Side-chain changes in a minibinder against a PNK FHA domain

The site on this PNK FHA domain-containing protein posed a mixed chemical problem. It lay almost entirely in loops, where arginines and a lysine sat near prolines and a phenylalanine, so a binder had to accommodate positive charge while covering nonpolar surface. All structures and shifts in binding described here were computed, and none was checked by measurement.

Target sequence: MPGFELEQVDGVGGSGSPIHLPDGETVLGRGPFLGVNDKRVSRNHSILENHNGQLRLKPTHLNPCFIQTNIVASPQPLEKDQWHCLKEGDIFSLMPGKYVYRVRLKEEDQTLR

Starting binder, the initial working design: QRPLTPAERRAGHRFYLANPSEIEAAVLAEMAAAGLEPGDDEEKGGWFERVLLMAFRYYRRYRRRRQ

Folding the sequences together gives this model.
Amino acid sequence: MPGFELEQVDGVGGSGSPIHLPDGETVLGRGPFLGVNDKRVSRNHSILENHNGQLRLKPTHLNPCFIQTNIVASPQPLEKDQWHCLKEGDIFSLMPGKYVYRVRLKEEDQTLR
Amino acid sequence: QRPLTPAERRAGHRFYLANPSEIEAAVLAEMAAAGLEPGDDEEKGGWFERVLLMAFRYYRRYRRRRQ
Repeated sequence: MPGFELEQVDGVGGSGSPIHLPDGETVLGRGPFLGVNDKRVSRNHSILENHNGQLRLKPTHLNPCFIQTNIVASPQPLEKDQWHCLKEGDIFSLMPGKYVYRVRLKEEDQTLR
Repeated sequence: QRPLTPAERRAGHRFYLANPSEIEAAVLAEMAAAGLEPGDDEEKGGWFERVLLMAFRYYRRYRRRRQ
């Protein structure tokens, strides 16, 4: 069964440690899961759902999530309370240009966690 | 202050993305003058709503000066 990871890519081109996404729903936001302490990011900023090899993001706060076509493209806000499908290589962020993550599809080889 | 229309929100958003540092600095200054910090009103709308309102205010000033 394929898994997903997040690679943080803001400012340094994705050199951070990958963040493993468990099956089911994960609340994203300010807190220990992402290591975000910025109060401009909400504690309940969004939900990622990892189900049946499909990853979806739902912004759940008035502070939106953003998507961009590639690392240099202008980020665009997602609509609150709407699911957005994510695939390998997609980029989303919790602020324009900050807390920027690339989705990585993890192969079935279980070498991590 | 009346709610922004969808068109006004789009204009504010475009202005913000073209001027992110200026708008964010203006929001922080406005909050500090009111004794607030980011996160103090998270349940009432939070950071981005302040950003959009500020960006639209700046956008209106820009459009008025060009008229």

The first mutant was H13L+E43Q. Binder H13, in helix 1, rested against target P77, while binder E43 made no lasting contact. In short, the prediction was better binding, and this became the working design. L13 still met P77 and Q43 stayed free. Leucine may have suited the nonpolar proline ring, although the changes were not tested separately.

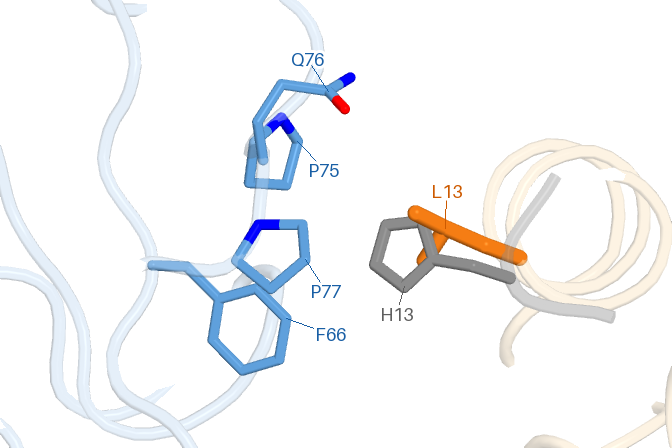
H13L near target F66, P75, Q76 and P77, with the old side chain gray, the new one orange and target residues blue. The close-ups each come from a single predicted structure, whose polar contacts are dashed; the discussion ignores those that don't recur across predictions.

P38E+W47D replaced a loop proline lying against target K39 and R40 and a helix 4 tryptophan lying against R40. With these changes, binding was likely to be far poorer. No reliable binding arrangement emerged. Added negative charge apparently could not replace the rings around the arginine.

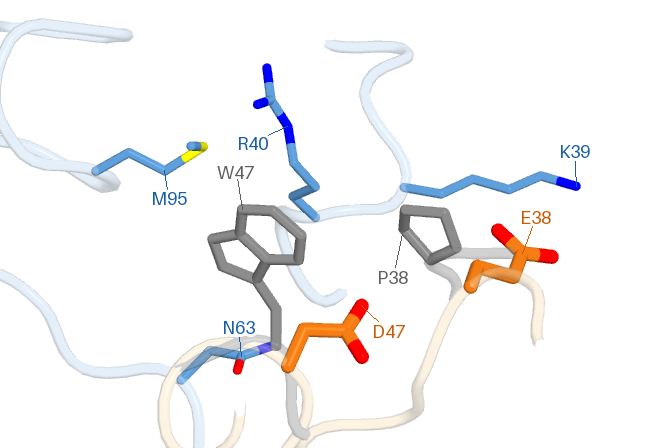
P38E and W47D on the earlier pose, near target K39, R40, N63 and M95.

E24N+P38R altered the helix 2 glutamate paired with target R40, along with the same proline. Affinity was expected to fall steeply. The model could not place the binder with confidence, perhaps because an acid was removed and a positive charge added beside basic target residues.

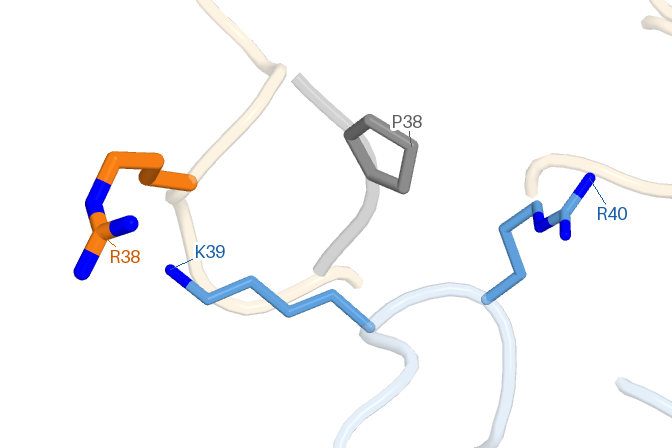
P38R on the earlier pose, near target K39 and R40.

E42L+W47V changed a helix 3 glutamate, which in this working design only grazed target H61, and the tryptophan on R40. Put simply, the mutant was predicted to stick far less tightly. Its position was uncertain; valine probably offered the arginine too little surface, and losing the acid may also have mattered.

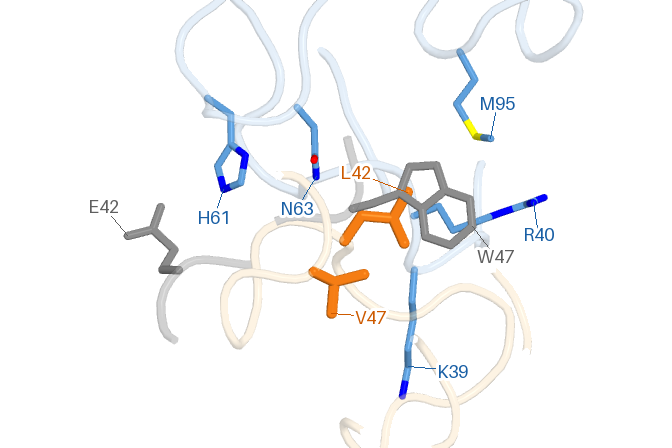
E42L and W47V on the earlier pose, near target R40, H61 and N63.

L13H+D41S restored histidine opposite target P77 and replaced a helix 3 aspartate that leaned on target H61. According to the model, binding was greatly diminished. H13 touched target Q76 and P77 and hydrogen-bonded to the P75 backbone, but S41 only brushed H61 and L62, and binder L17 left target P96. Contacts gained here and elsewhere seemingly did not offset the losses.

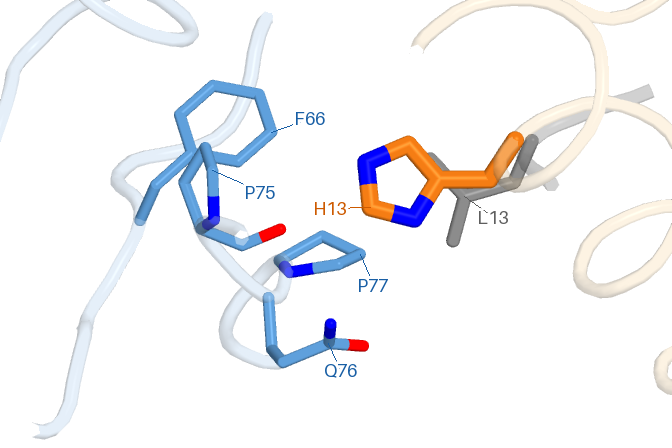
L13H near target P75, Q76 and P77.

Y16L+D41S combined that aspartate change with replacement of the helix 1 tyrosine resting on target P96. Predicted affinity was far below that of the working design. No dependable complex was obtained. The shared D41S cast suspicion on losing the acid, without isolating it.

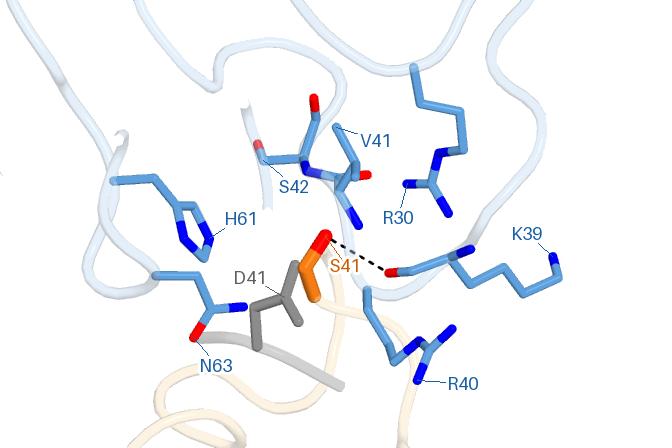
D41S amid target R30, K39, S42 and H61.

P38D+W47Y revisited the proline on target K39 and R40 and the tryptophan on R40. The short answer was probably no change in binding, and the working design was kept. D38 formed salt bridges with target R30 and R43, while Y47 lay against R40 and hydrogen-bonded through its backbone to target N63. New charge pairs may have compensated for the proline while tyrosine preserved an aromatic face.

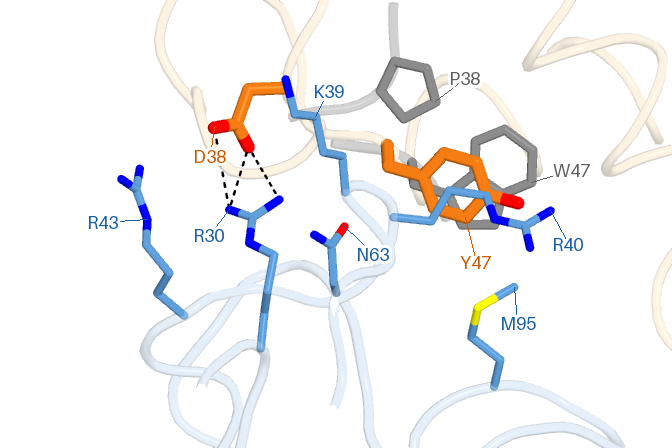
P38D and W47Y near target R30, R40, R43 and N63.

D41P+F48K changed the aspartate on target H61 and a helix 4 phenylalanine, which contacted target N63 and P64 and made a backbone hydrogen bond to N63. If both were made, much weaker binding was expected. The binder found no convincing placement. Lysine plausibly suited that patch poorly, and proline could have distorted helix 3.

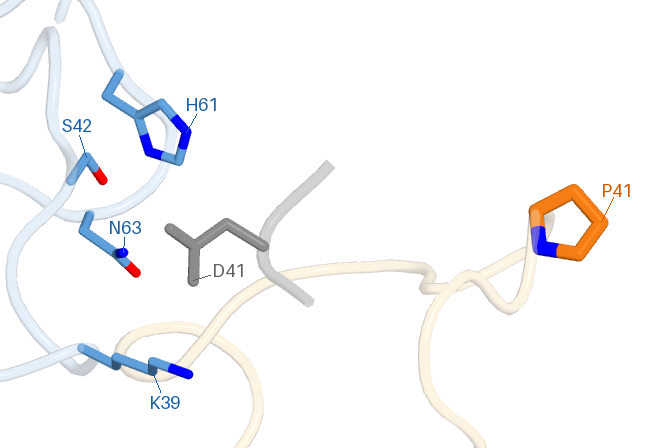
D41P on the earlier pose, near target K39, S42, H61 and N63.

G39D+F48E put acids in place of a loop glycine skimming target K39 and the phenylalanine on N63 and P64. In that event, affinity would probably drop sharply. The complex was poorly defined, suggesting that negative charge was no substitute for the ring, or that the loop needed glycine.

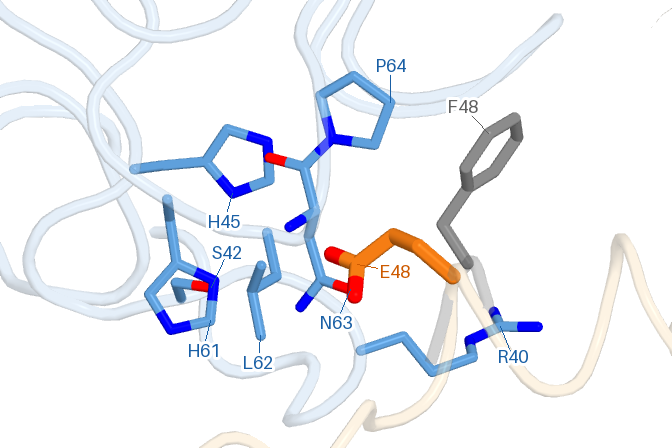
F48E on the earlier pose, near target L62, N63 and P64.

Y16W+E42P replaced the tyrosine on target P96 and the glutamate at the edge of H61. Simply stated, the modelled binder held on much less tightly. W16 still met P96, but binder L17 no longer did, and P42 just reached target H61 and L62. Tryptophan may have crowded its neighbour, or proline may have reshaped helix 3.

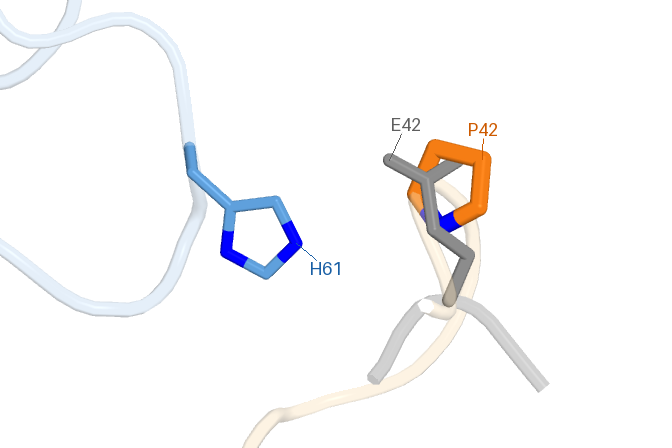
E42P beside target H61.

L17F+F48L exchanged residue types between the helix 1 leucine on target P96 and the phenylalanine on N63 and P64. The model indicated a large loss of binding and gave no trustworthy arrangement. Both positions stayed nonpolar, so shape presumably mattered at one or both.

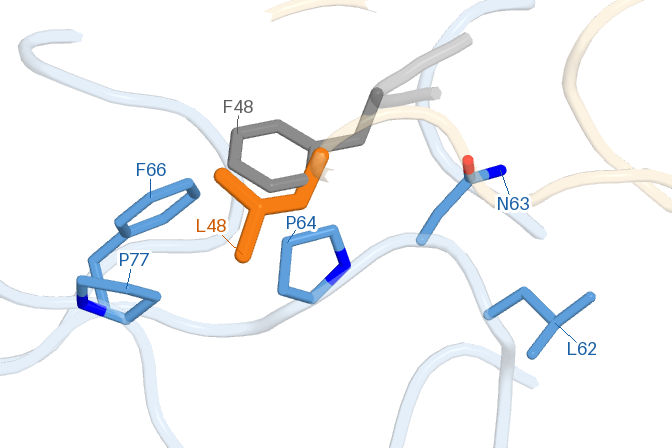
F48L near target N63, P64 and F66.

G45W+F48D altered a loop glycine that lightly met target L62, together with the same phenylalanine. Computed affinity decreased greatly relative to the working design. The binder's location was again unresolved, as might follow from crowding the loop while removing the ring from P64.

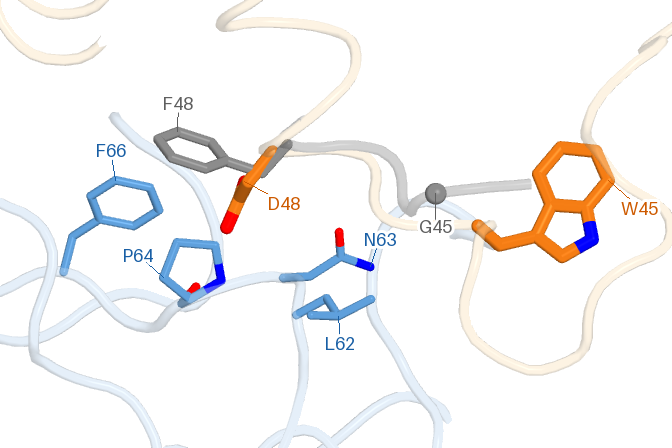
G45W and F48D on the earlier pose, near target L62, N63 and P64.

Q43D+W47Y changed a helix 3 glutamine with no persistent target contact and the tryptophan on R40. In brief, better binding was likely, and this became the working design. Y47 covered R40 and made a backbone hydrogen bond to N63, and binder E42 settled against H61. D43 had no steady partner, though its charge may have complemented the basic site from a distance. Neither change could be credited alone.

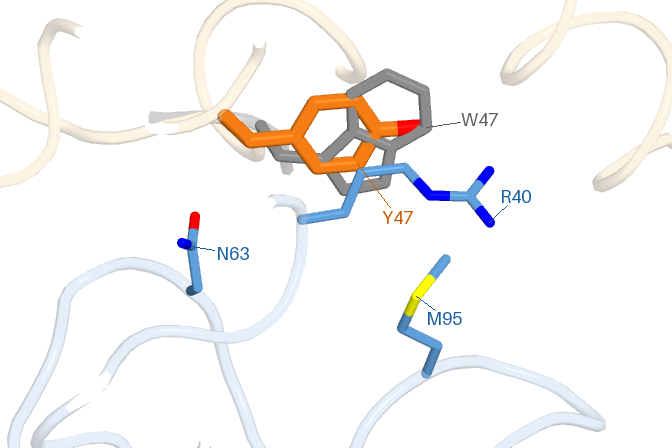
W47Y near target R40, N63 and M95.

E24T+G46D replaced the glutamate paired with target R40 and a loop glycine in faint contact with target H61 and N63. With this pair, binding was likely to be much poorer. The binder shifted, T24 scarcely reached R40, D46 grazed target L62, and binder E42 left H61. As with E24N, losing the salt bridge was a plausible contributor.

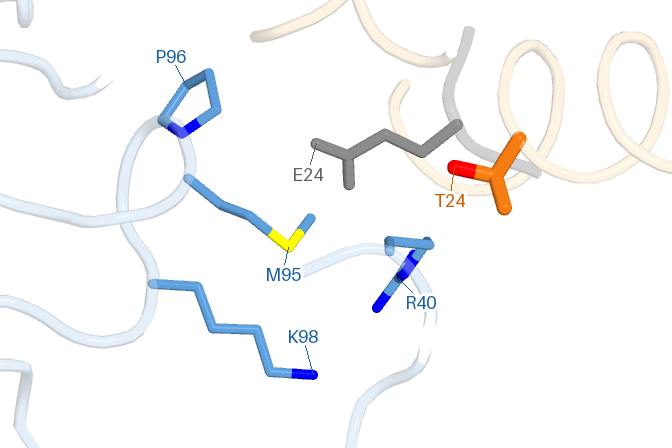
E24T near target R40, M95, P96 and K98.

P38W+G45M enlarged the proline on target K39 and R40 and the glycine bordering L62 and N63. Affinity was expected to decrease substantially. W38 kept the proline's partners and M45 found none, but the binder moved. Despite new nonpolar contacts, salt bridges from binder E37 to target K39 and binder E42 to target R30 were lost, possibly because the added bulk displaced the loops.

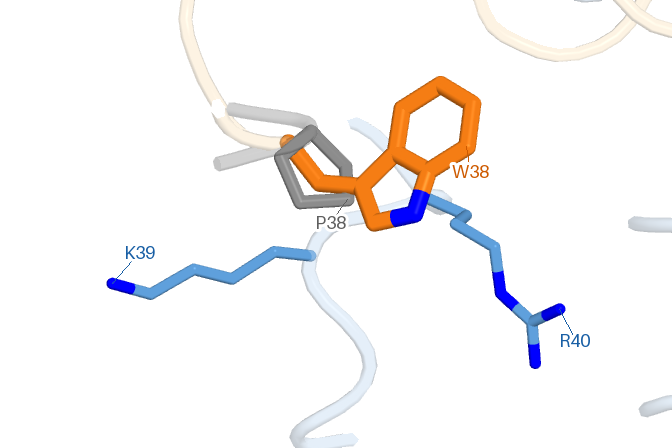
P38W against target K39 and R40.

G39A+Y47F added a methyl to the glycine beside target K39 and removed the hydroxyl from the tyrosine on R40. Put plainly, the predicted grip was far weaker. F47 retained the tyrosine's contacts and A39 met target R40, V41 and S42, but the binder shifted and its E42 lost target R30, S42 and R43. The methyl may have forced that movement, though a role for the hydroxyl was not excluded.

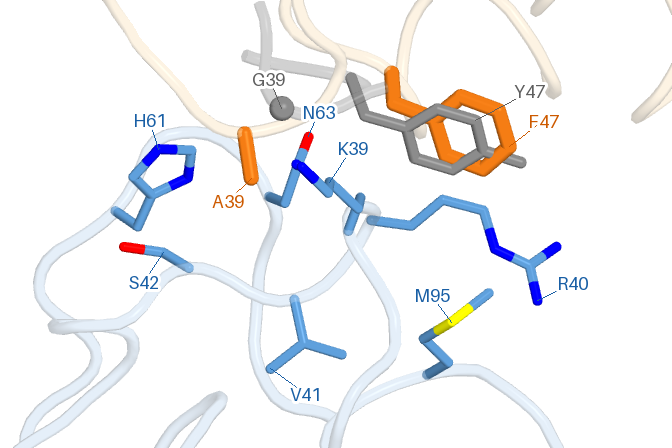
G39A and Y47F near target K39, R40, V41, S42 and N63.

E37I+F48N replaced the loop glutamate paired with target K39 and the phenylalanine on N63 and P64. By the model's account, binding was strongly reduced. I37 had no stable contact, while N48 kept the N63 bond and reached target M95 and the R40 backbone. The binder was repositioned, gaining contacts through its R9 but losing the salt bridge from its E24 to R40, probably a poor exchange.

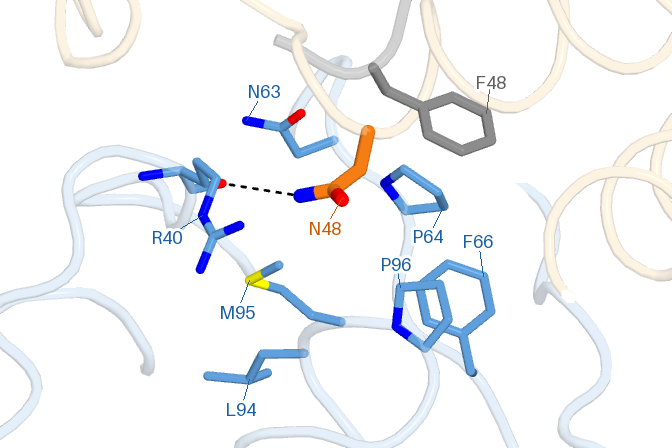
F48N near target R40, N63, P64 and M95.

The best design overall was the working design carrying H13L+E43D+W47Y relative to the start. It was predicted to bind far better than the starting binder, with a confidently modelled interface.

Final sequence: QRPLTPAERRAGLRFYLANPSEIEAAVLAEMAAAGLEPGDDEDKGGYFERVLLMAFRYYRRYRRRRQ

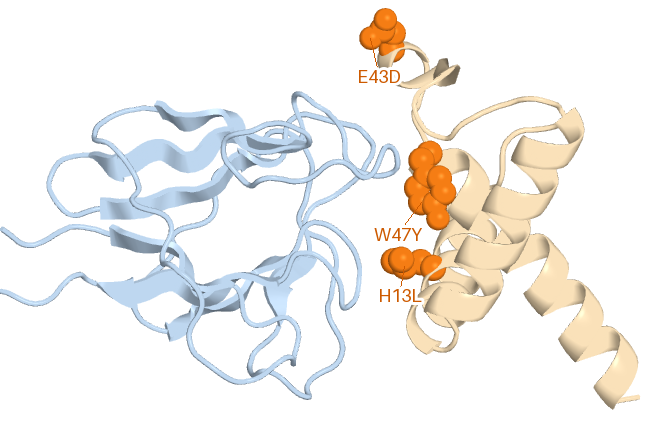
The final complex, with the target pale blue, the binder pale orange and side chains differing from the start as orange spheres.

Because changes came in pairs, single-position preferences remained inferences. The predictions favored binder acids facing the target's basic loops: E24 for R40, E37 for K39, and E42 for R30 and R43. Target R40 was also enclosed by binder L28, P38 and an aromatic residue at 47, best represented by tyrosine, although aspartate at 38 was tolerated alongside Y47. Binder F48 covered target N63 and P64, and every mutant replacing it fared much worse. Helix 1 supplied nonpolar surface, with binder L13 on target P77, Y16 on P96, and L17 on F66 and P96. The predictions argued against removing the acids at binder positions 24, 37, 41 and 42, placing non-aromatic residues at 47 or 48, and enlarging the glycines at 39, 45 and 46.